Scientist: How does a small helical binder cover a patch where greasy side chains sit among serines and threonines, with charges nearby? The target is an anti-sigma factor antagonist from Micromonospora.

Target: MSVDRSVPLAPVIRVVGDLAYTTAAPLRAEIDRTMGTDPTTLVLDFGGLQFIDSTGLSVIVHAWREAQQRSVRLRLRAVPRFLETILDMTGVTGLLSREPASTEPDGQTPVTA

Starting minibinder: MSEEKEFEYVRLVFQALEFRRLVERHGDEEDKRDFRRLKRLLKRVLENPNDDEAWDRLKRMMRKVLRKMREKEAEEEGNN

Colleague: Every structure and binding outcome here is computed, not measured. Swaps are in the binder, and the residues they touch are the target's. Each round builds on the best design so far, the parent sequence.

Scientist: E3, in the binder's first helix, has no steady contact. Would one expect E3F to weaken binding?

Colleague: No, comparable binding is expected. The ring rests against target R28 without evident benefit, so the swap is dropped.

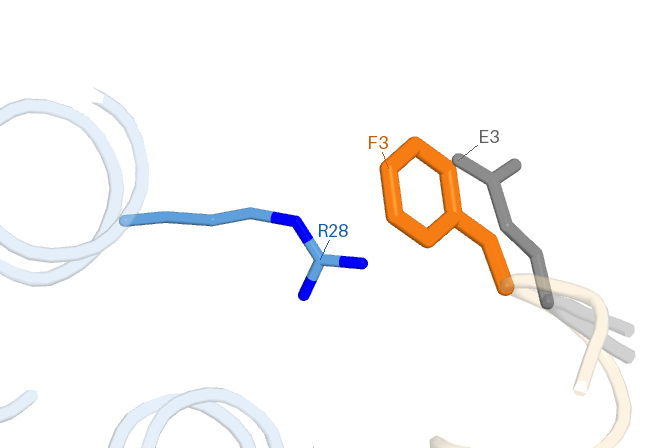
E3F beside target R28, with the old side chain gray, the new one orange and target residues blue. Here and below, any dashes link polar atoms that lie close in one sampled model; the description keeps to bonds found in a majority of the models.

Scientist: Along that helix, E6 forms a salt bridge with target R28, and V10 touches S54, L57 and S58. Which way would E6L/V10I move binding?

Colleague: Downward, by prediction. Both new residues reach target V61, but the bridge disappears, and binder Y9 and V13 lose V61 and L57 respectively. The added grease probably cannot repay those losses.

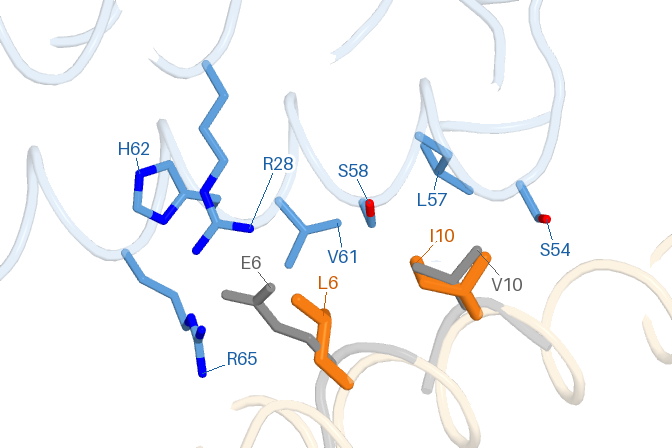
E6L/V10I near target R28, S54, L57, S58 and V61.

Scientist: First-helix F14 covers target D53, S54, L57 and I86. Is predicted binding better or worse with F14M?

Colleague: Neither, in the model. Methionine only grazes L57. Contacts shift elsewhere, including binder M1 gaining target R65, which may compensate.

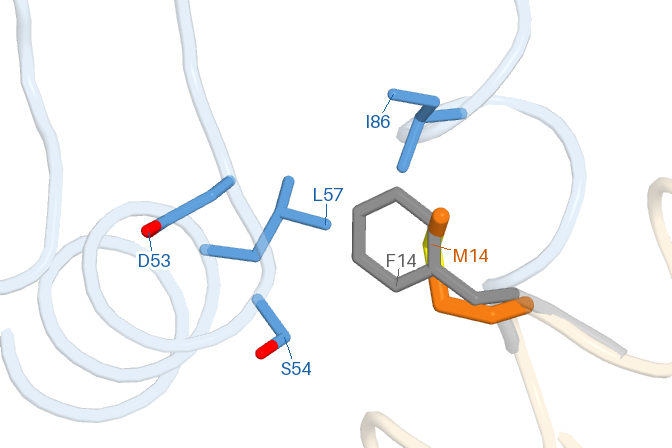
F14M near target D53, S54, L57 and I86.

Scientist: E6L/V10F replaces the bridge to target R28 and the valine against S54, L57 and S58. Is the variant expected to hold more tightly?

Colleague: No, its predicted grip loosens greatly. No reliable bound arrangement emerges, so crowding by the ring is only a guess.

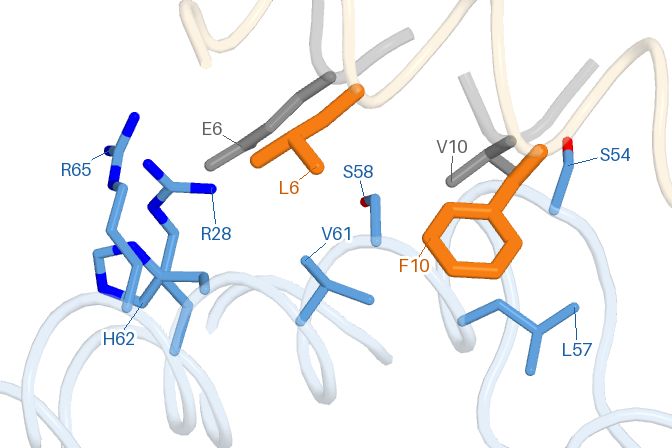
E6L/V10F near target R28, S54, L57 and S58.

Scientist: Second-helix K39 pairs with target D88 and touches M89. Does E6L/K39N, which also replaces R28's partner, leave binding unchanged?

Colleague: No, predicted binding falls sharply, and the binder cannot be placed with confidence. Removing both salt bridges is a plausible cause.

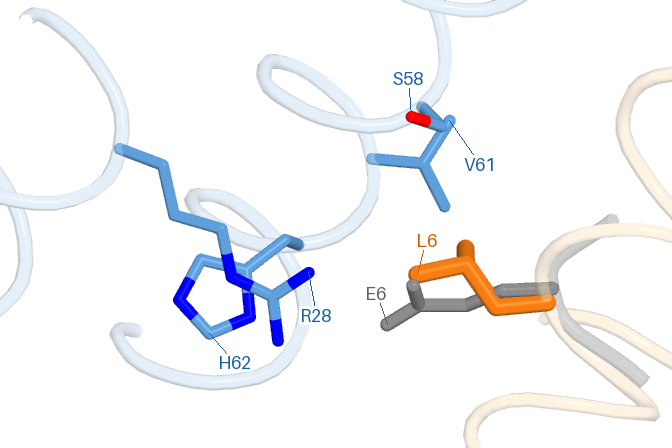
E6L near target R28, S58, V61 and H62.

Scientist: Neither E3 nor F7, in the first helix, steadily touches the target. Is the E3F/F7Q variant predicted to bind less well?

Colleague: No, better binding is predicted, and this becomes the parent sequence. F3 brushes target R28, Q7 has no steady partner, and binder M1 and E6 gain R65 and S58 respectively. Since E3F alone is neutral, F7Q or the combination seems responsible, perhaps by reseating the helix.

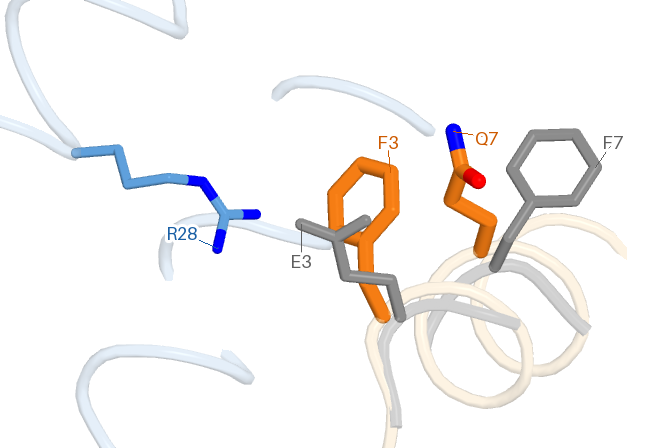
E3F/F7Q with target R28.

Scientist: Second-helix F35 lies against target M89. If the parent sequence acquires F35I, where does binding go?

Colleague: Far upward, by prediction, so the swap is kept. Isoleucine hardly reaches M89, but binder R20 gains a salt bridge to target D88 and a hydrogen bond to T85's backbone, while binder K39 settles against D88. Removing the bulky ring may let these neighbors approach.

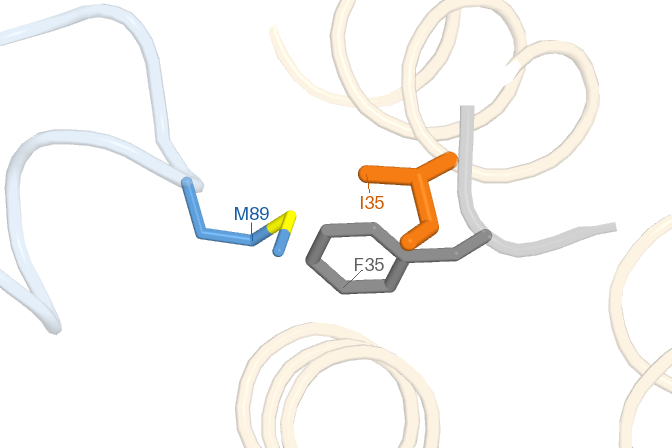
F35I beside target M89.

Scientist: First-helix L17 touches target T85, I86 and M89. With L17V, does predicted binding improve or decline?

Colleague: It declines, the model suggests. Valine keeps I86 and M89 but loses T85, probably because it is too short to span the patch.

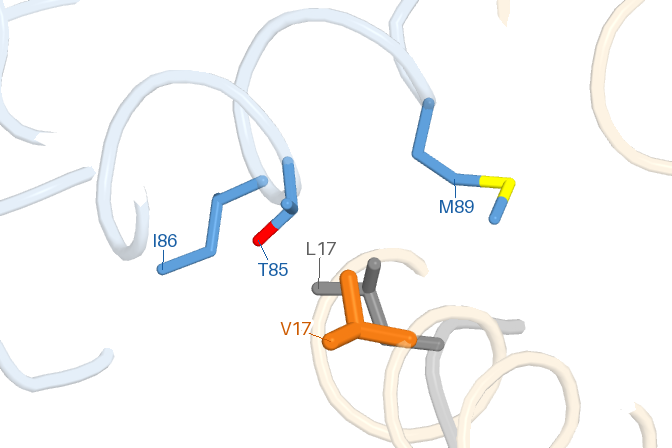
L17V near target T85, I86 and M89.

Scientist: V10 meets target S54, L57 and S58, while third-helix M61 has no steady contact. Is the V10A/M61S variant predicted to grip more tightly?

Colleague: Yes, as modelled, and both swaps carry forward. Alanine keeps valine's partners, binder F3 settles on target R28, and binder E6 hydrogen-bonds to H62. A smaller side chain may let the helix sit closer, though this round cannot separate the swaps.

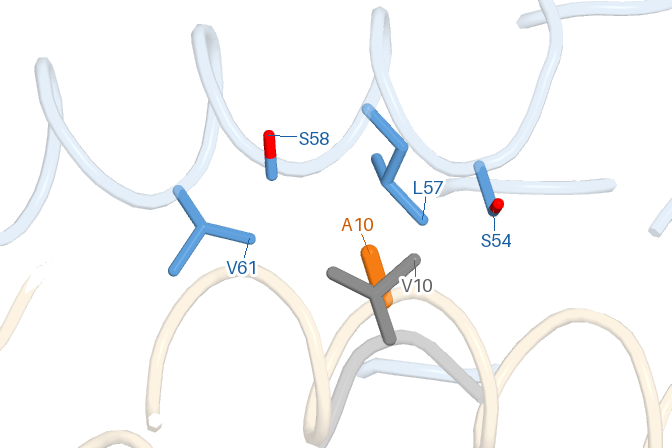
V10A near target S54, L57, S58 and V61.

Scientist: F14 still covers target D53, S54, L57 and I86. Does F14M leave this parent's binding unchanged?

Colleague: Yes, predicted binding is about the same, so the parent stays. Flexible methionine keeps all those partners and seemingly stands in for the ring, although binder V13 and A16 lose target M89.

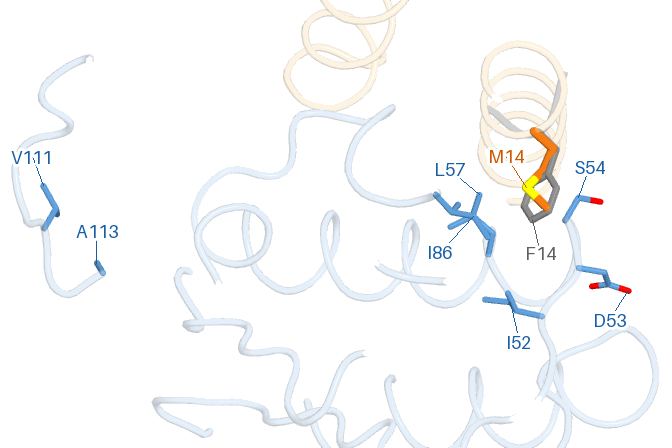
F14M near target I52, D53, S54, L57 and I86.

Scientist: First-helix A16 touches target M89, and second-helix E47 grazes W64, R65 and L95. Would one expect A16R/E47D to bind less well?

Colleague: Yes, weaker binding is predicted. D47 has no steady contact. R16 hydrogen-bonds to M89's backbone, but binder L17 loses T85 and I86, and binder R20 loses its bond to T85. Arginine may buy its new bond by displacing its neighbors.

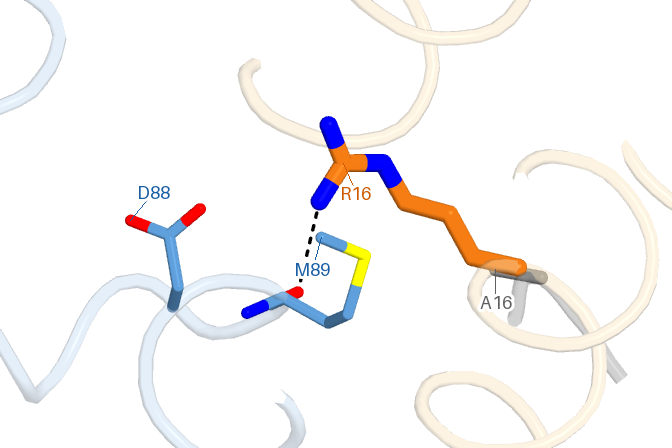
A16R beside target D88 and M89.

Scientist: Binder D28 sits in a loop without steady contacts, and E47 skims target W64, R65 and L95. Where would D28R/E47R take binding?

Colleague: Probably nowhere; the prediction stays flat. The loop arginine finds no partner, and R47 merely brushes W64, R65 and A113. Both charge reversals seem too peripheral to matter.

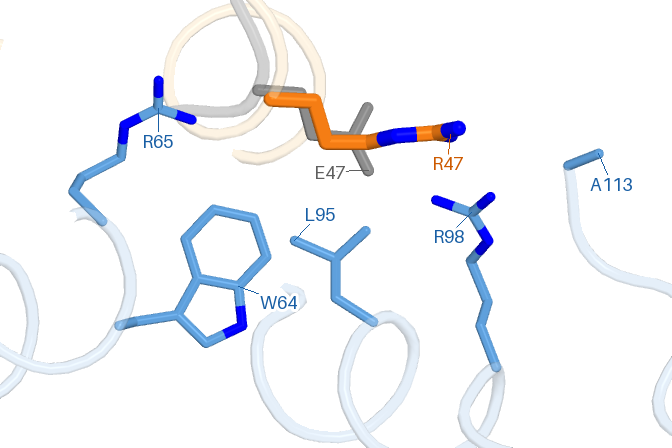
E47R near target W64, R65, L95 and A113.

Scientist: S2, in the binder's opening loop, has no lasting contact. Is S2T better or worse?

Colleague: Neither, by prediction. Threonine also stays unengaged, so its extra methyl presumably has nothing to meet.

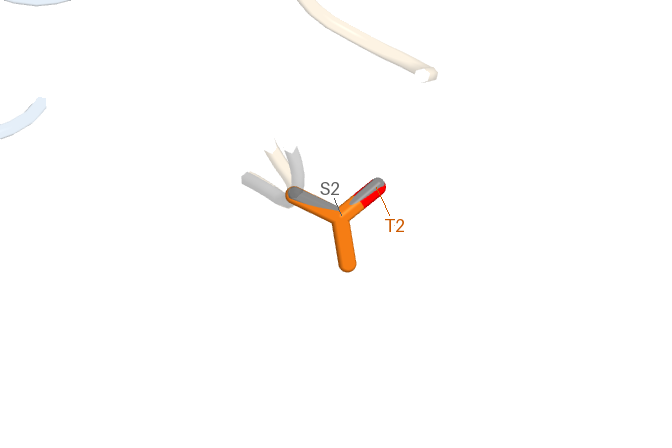
S2T, with no target residue close enough to draw.

Scientist: First-helix E24 and second-helix K32 also lack steady partners. Does E24R/K32F tighten the predicted hold?

Colleague: Seemingly not; the modelled grip stays similar. Neither replacement engages the target.

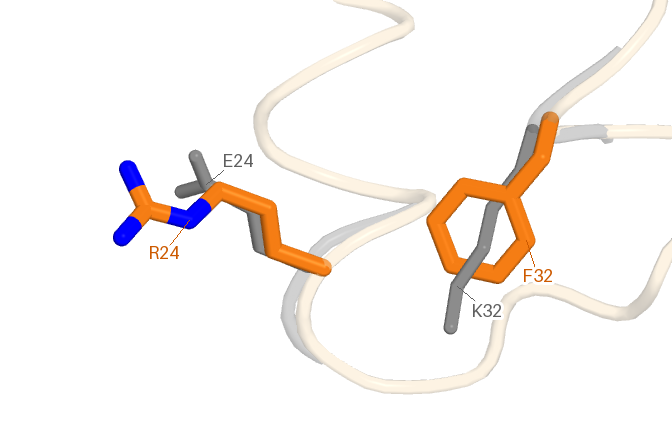
E24R/K32F, with no target residue close enough to draw.

Scientist: Does K32F alone, at that unengaged position, leave binding unchanged?

Colleague: Yes, essentially, as computed. The ring finds no partner, and binder E6 gains target V61 without apparent benefit.

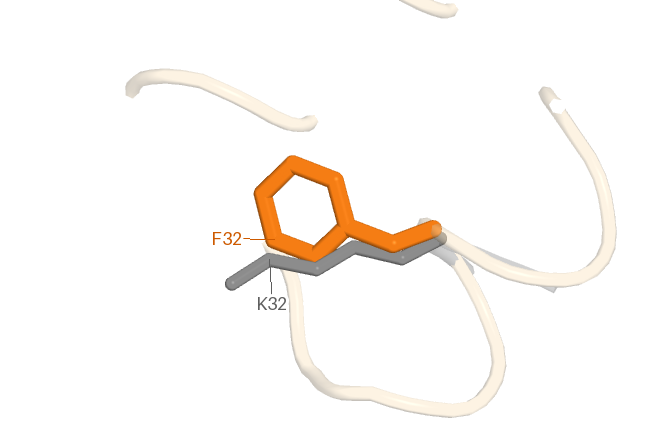
K32F, with no target residue close enough to draw.

Scientist: Second-helix K43 lightly touches target T90, G91 and L95. Would one anticipate a loss from K43Q?

Colleague: No, comparable binding is expected. Glutamine rests on G91, suggesting that this edge needs no positive charge.

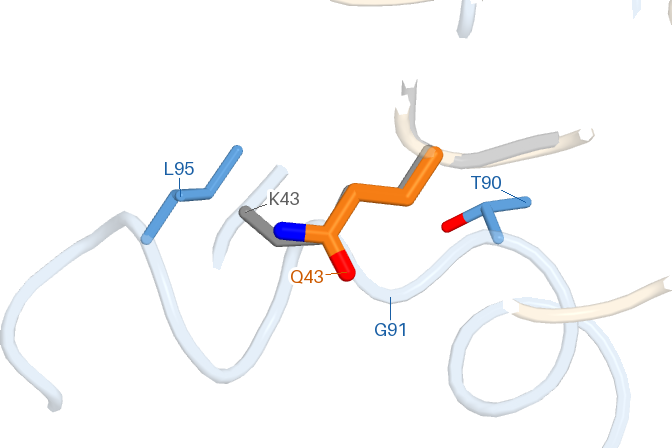
K43Q near target T90, G91 and L95.

Scientist: F14M/K43Q replaces both that lysine and the ring over target D53, S54, L57 and I86. Which way would binding move?

Colleague: It stays level in the model. Q43 meets G91, M14 keeps all but D53, and binder V13 and A16 lose M89. The remaining hydrophobic cover apparently suffices.

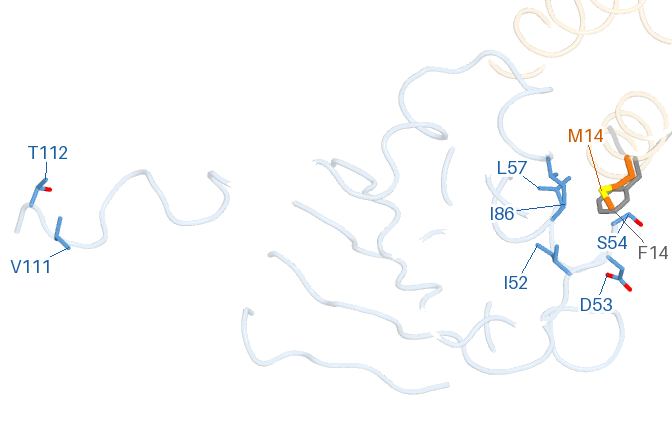
F14M near target D53, S54, L57 and I86.

Scientist: F14 covers that same patch, while first-helix R20 bonds to target T85 and D88 and touches M89. Is F14L/R20A better or worse?

Colleague: Neither, by prediction. Leucine keeps S54, L57 and I86, alanine has no steady contact, and binder V13, A16 and L42 lose M89. The contacts don't explain this tolerance, which cautions against crediting R20's bonds for the gain from F35I.

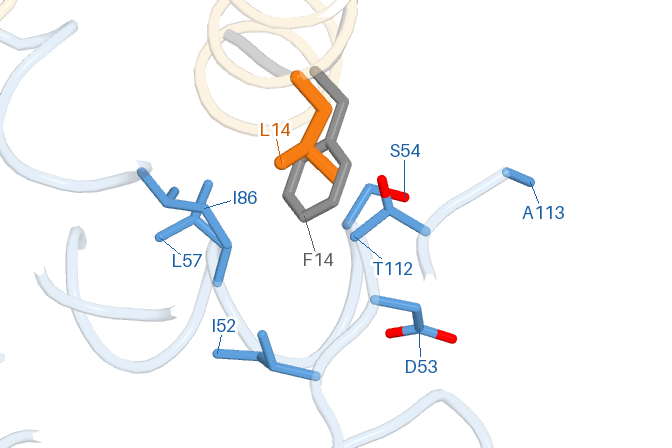
F14L near target D53, S54, L57 and I86.

Scientist: K39 pairs with target D88 and touches M89, and the binder's loop residue P49 meets R65. Is the K39E/P49Y variant expected to hold more tightly?

Colleague: No, its predicted grip loosens. E39 keeps M89 and Y49 keeps R65, but the salt bridge goes. Binder M1 loses R65, A16 loses M89, and L46 loses its backbone hydrogen bond to R65. Repulsion between E39 and target D88 is plausible, though replacing proline may also disturb the loop.

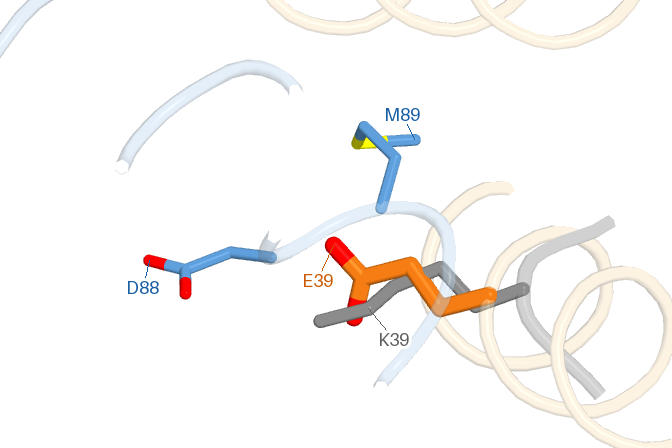
K39E beside target D88 and M89.

Scientist: Which design comes out best?

Colleague: The one carrying E3F/F7Q/V10A/F35I/M61S, predicted to bind far better than the start, with a confidently modelled interface.

Final sequence: MSFEKEQEYARLVFQALEFRRLVERHGDEEDKRDIRRLKRLLKRVLENPNDDEAWDRLKRSMRKVLRKMREKEAEEEGNN

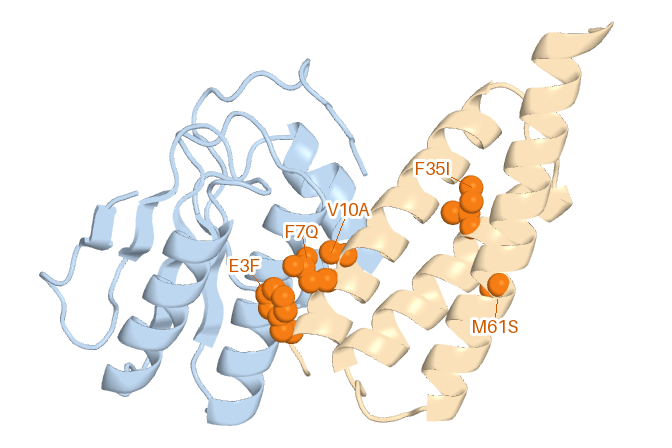
The final complex, with the target pale blue, the binder pale orange and side chains that differ from the start as orange spheres.

Scientist: So what does this target want from a binder?

Colleague: The predictions favor a hydrophobic face of well-matched sizes. Binder Y9, V13, F14, A16, L17 and L42 cover target L57, V61, I86, M89 and T90, while binder L46 and P49 meet the area around R65. Position 17 prefers leucine to valine, 35 strongly prefers isoleucine to phenylalanine, and 14 accepts phenylalanine, methionine or apparently leucine. Alanine at 10 and glutamine at 7 are favored, each alongside another swap.

Around that face, the predictions favor an acid at binder 6 for target R28 and H62, and a base at binder 39 for target D88, whereas binder R20 appears dispensable. They discourage removing those charges at 6 and 39 or adding bulk at 10 and 16, though these warnings all rest on paired swaps.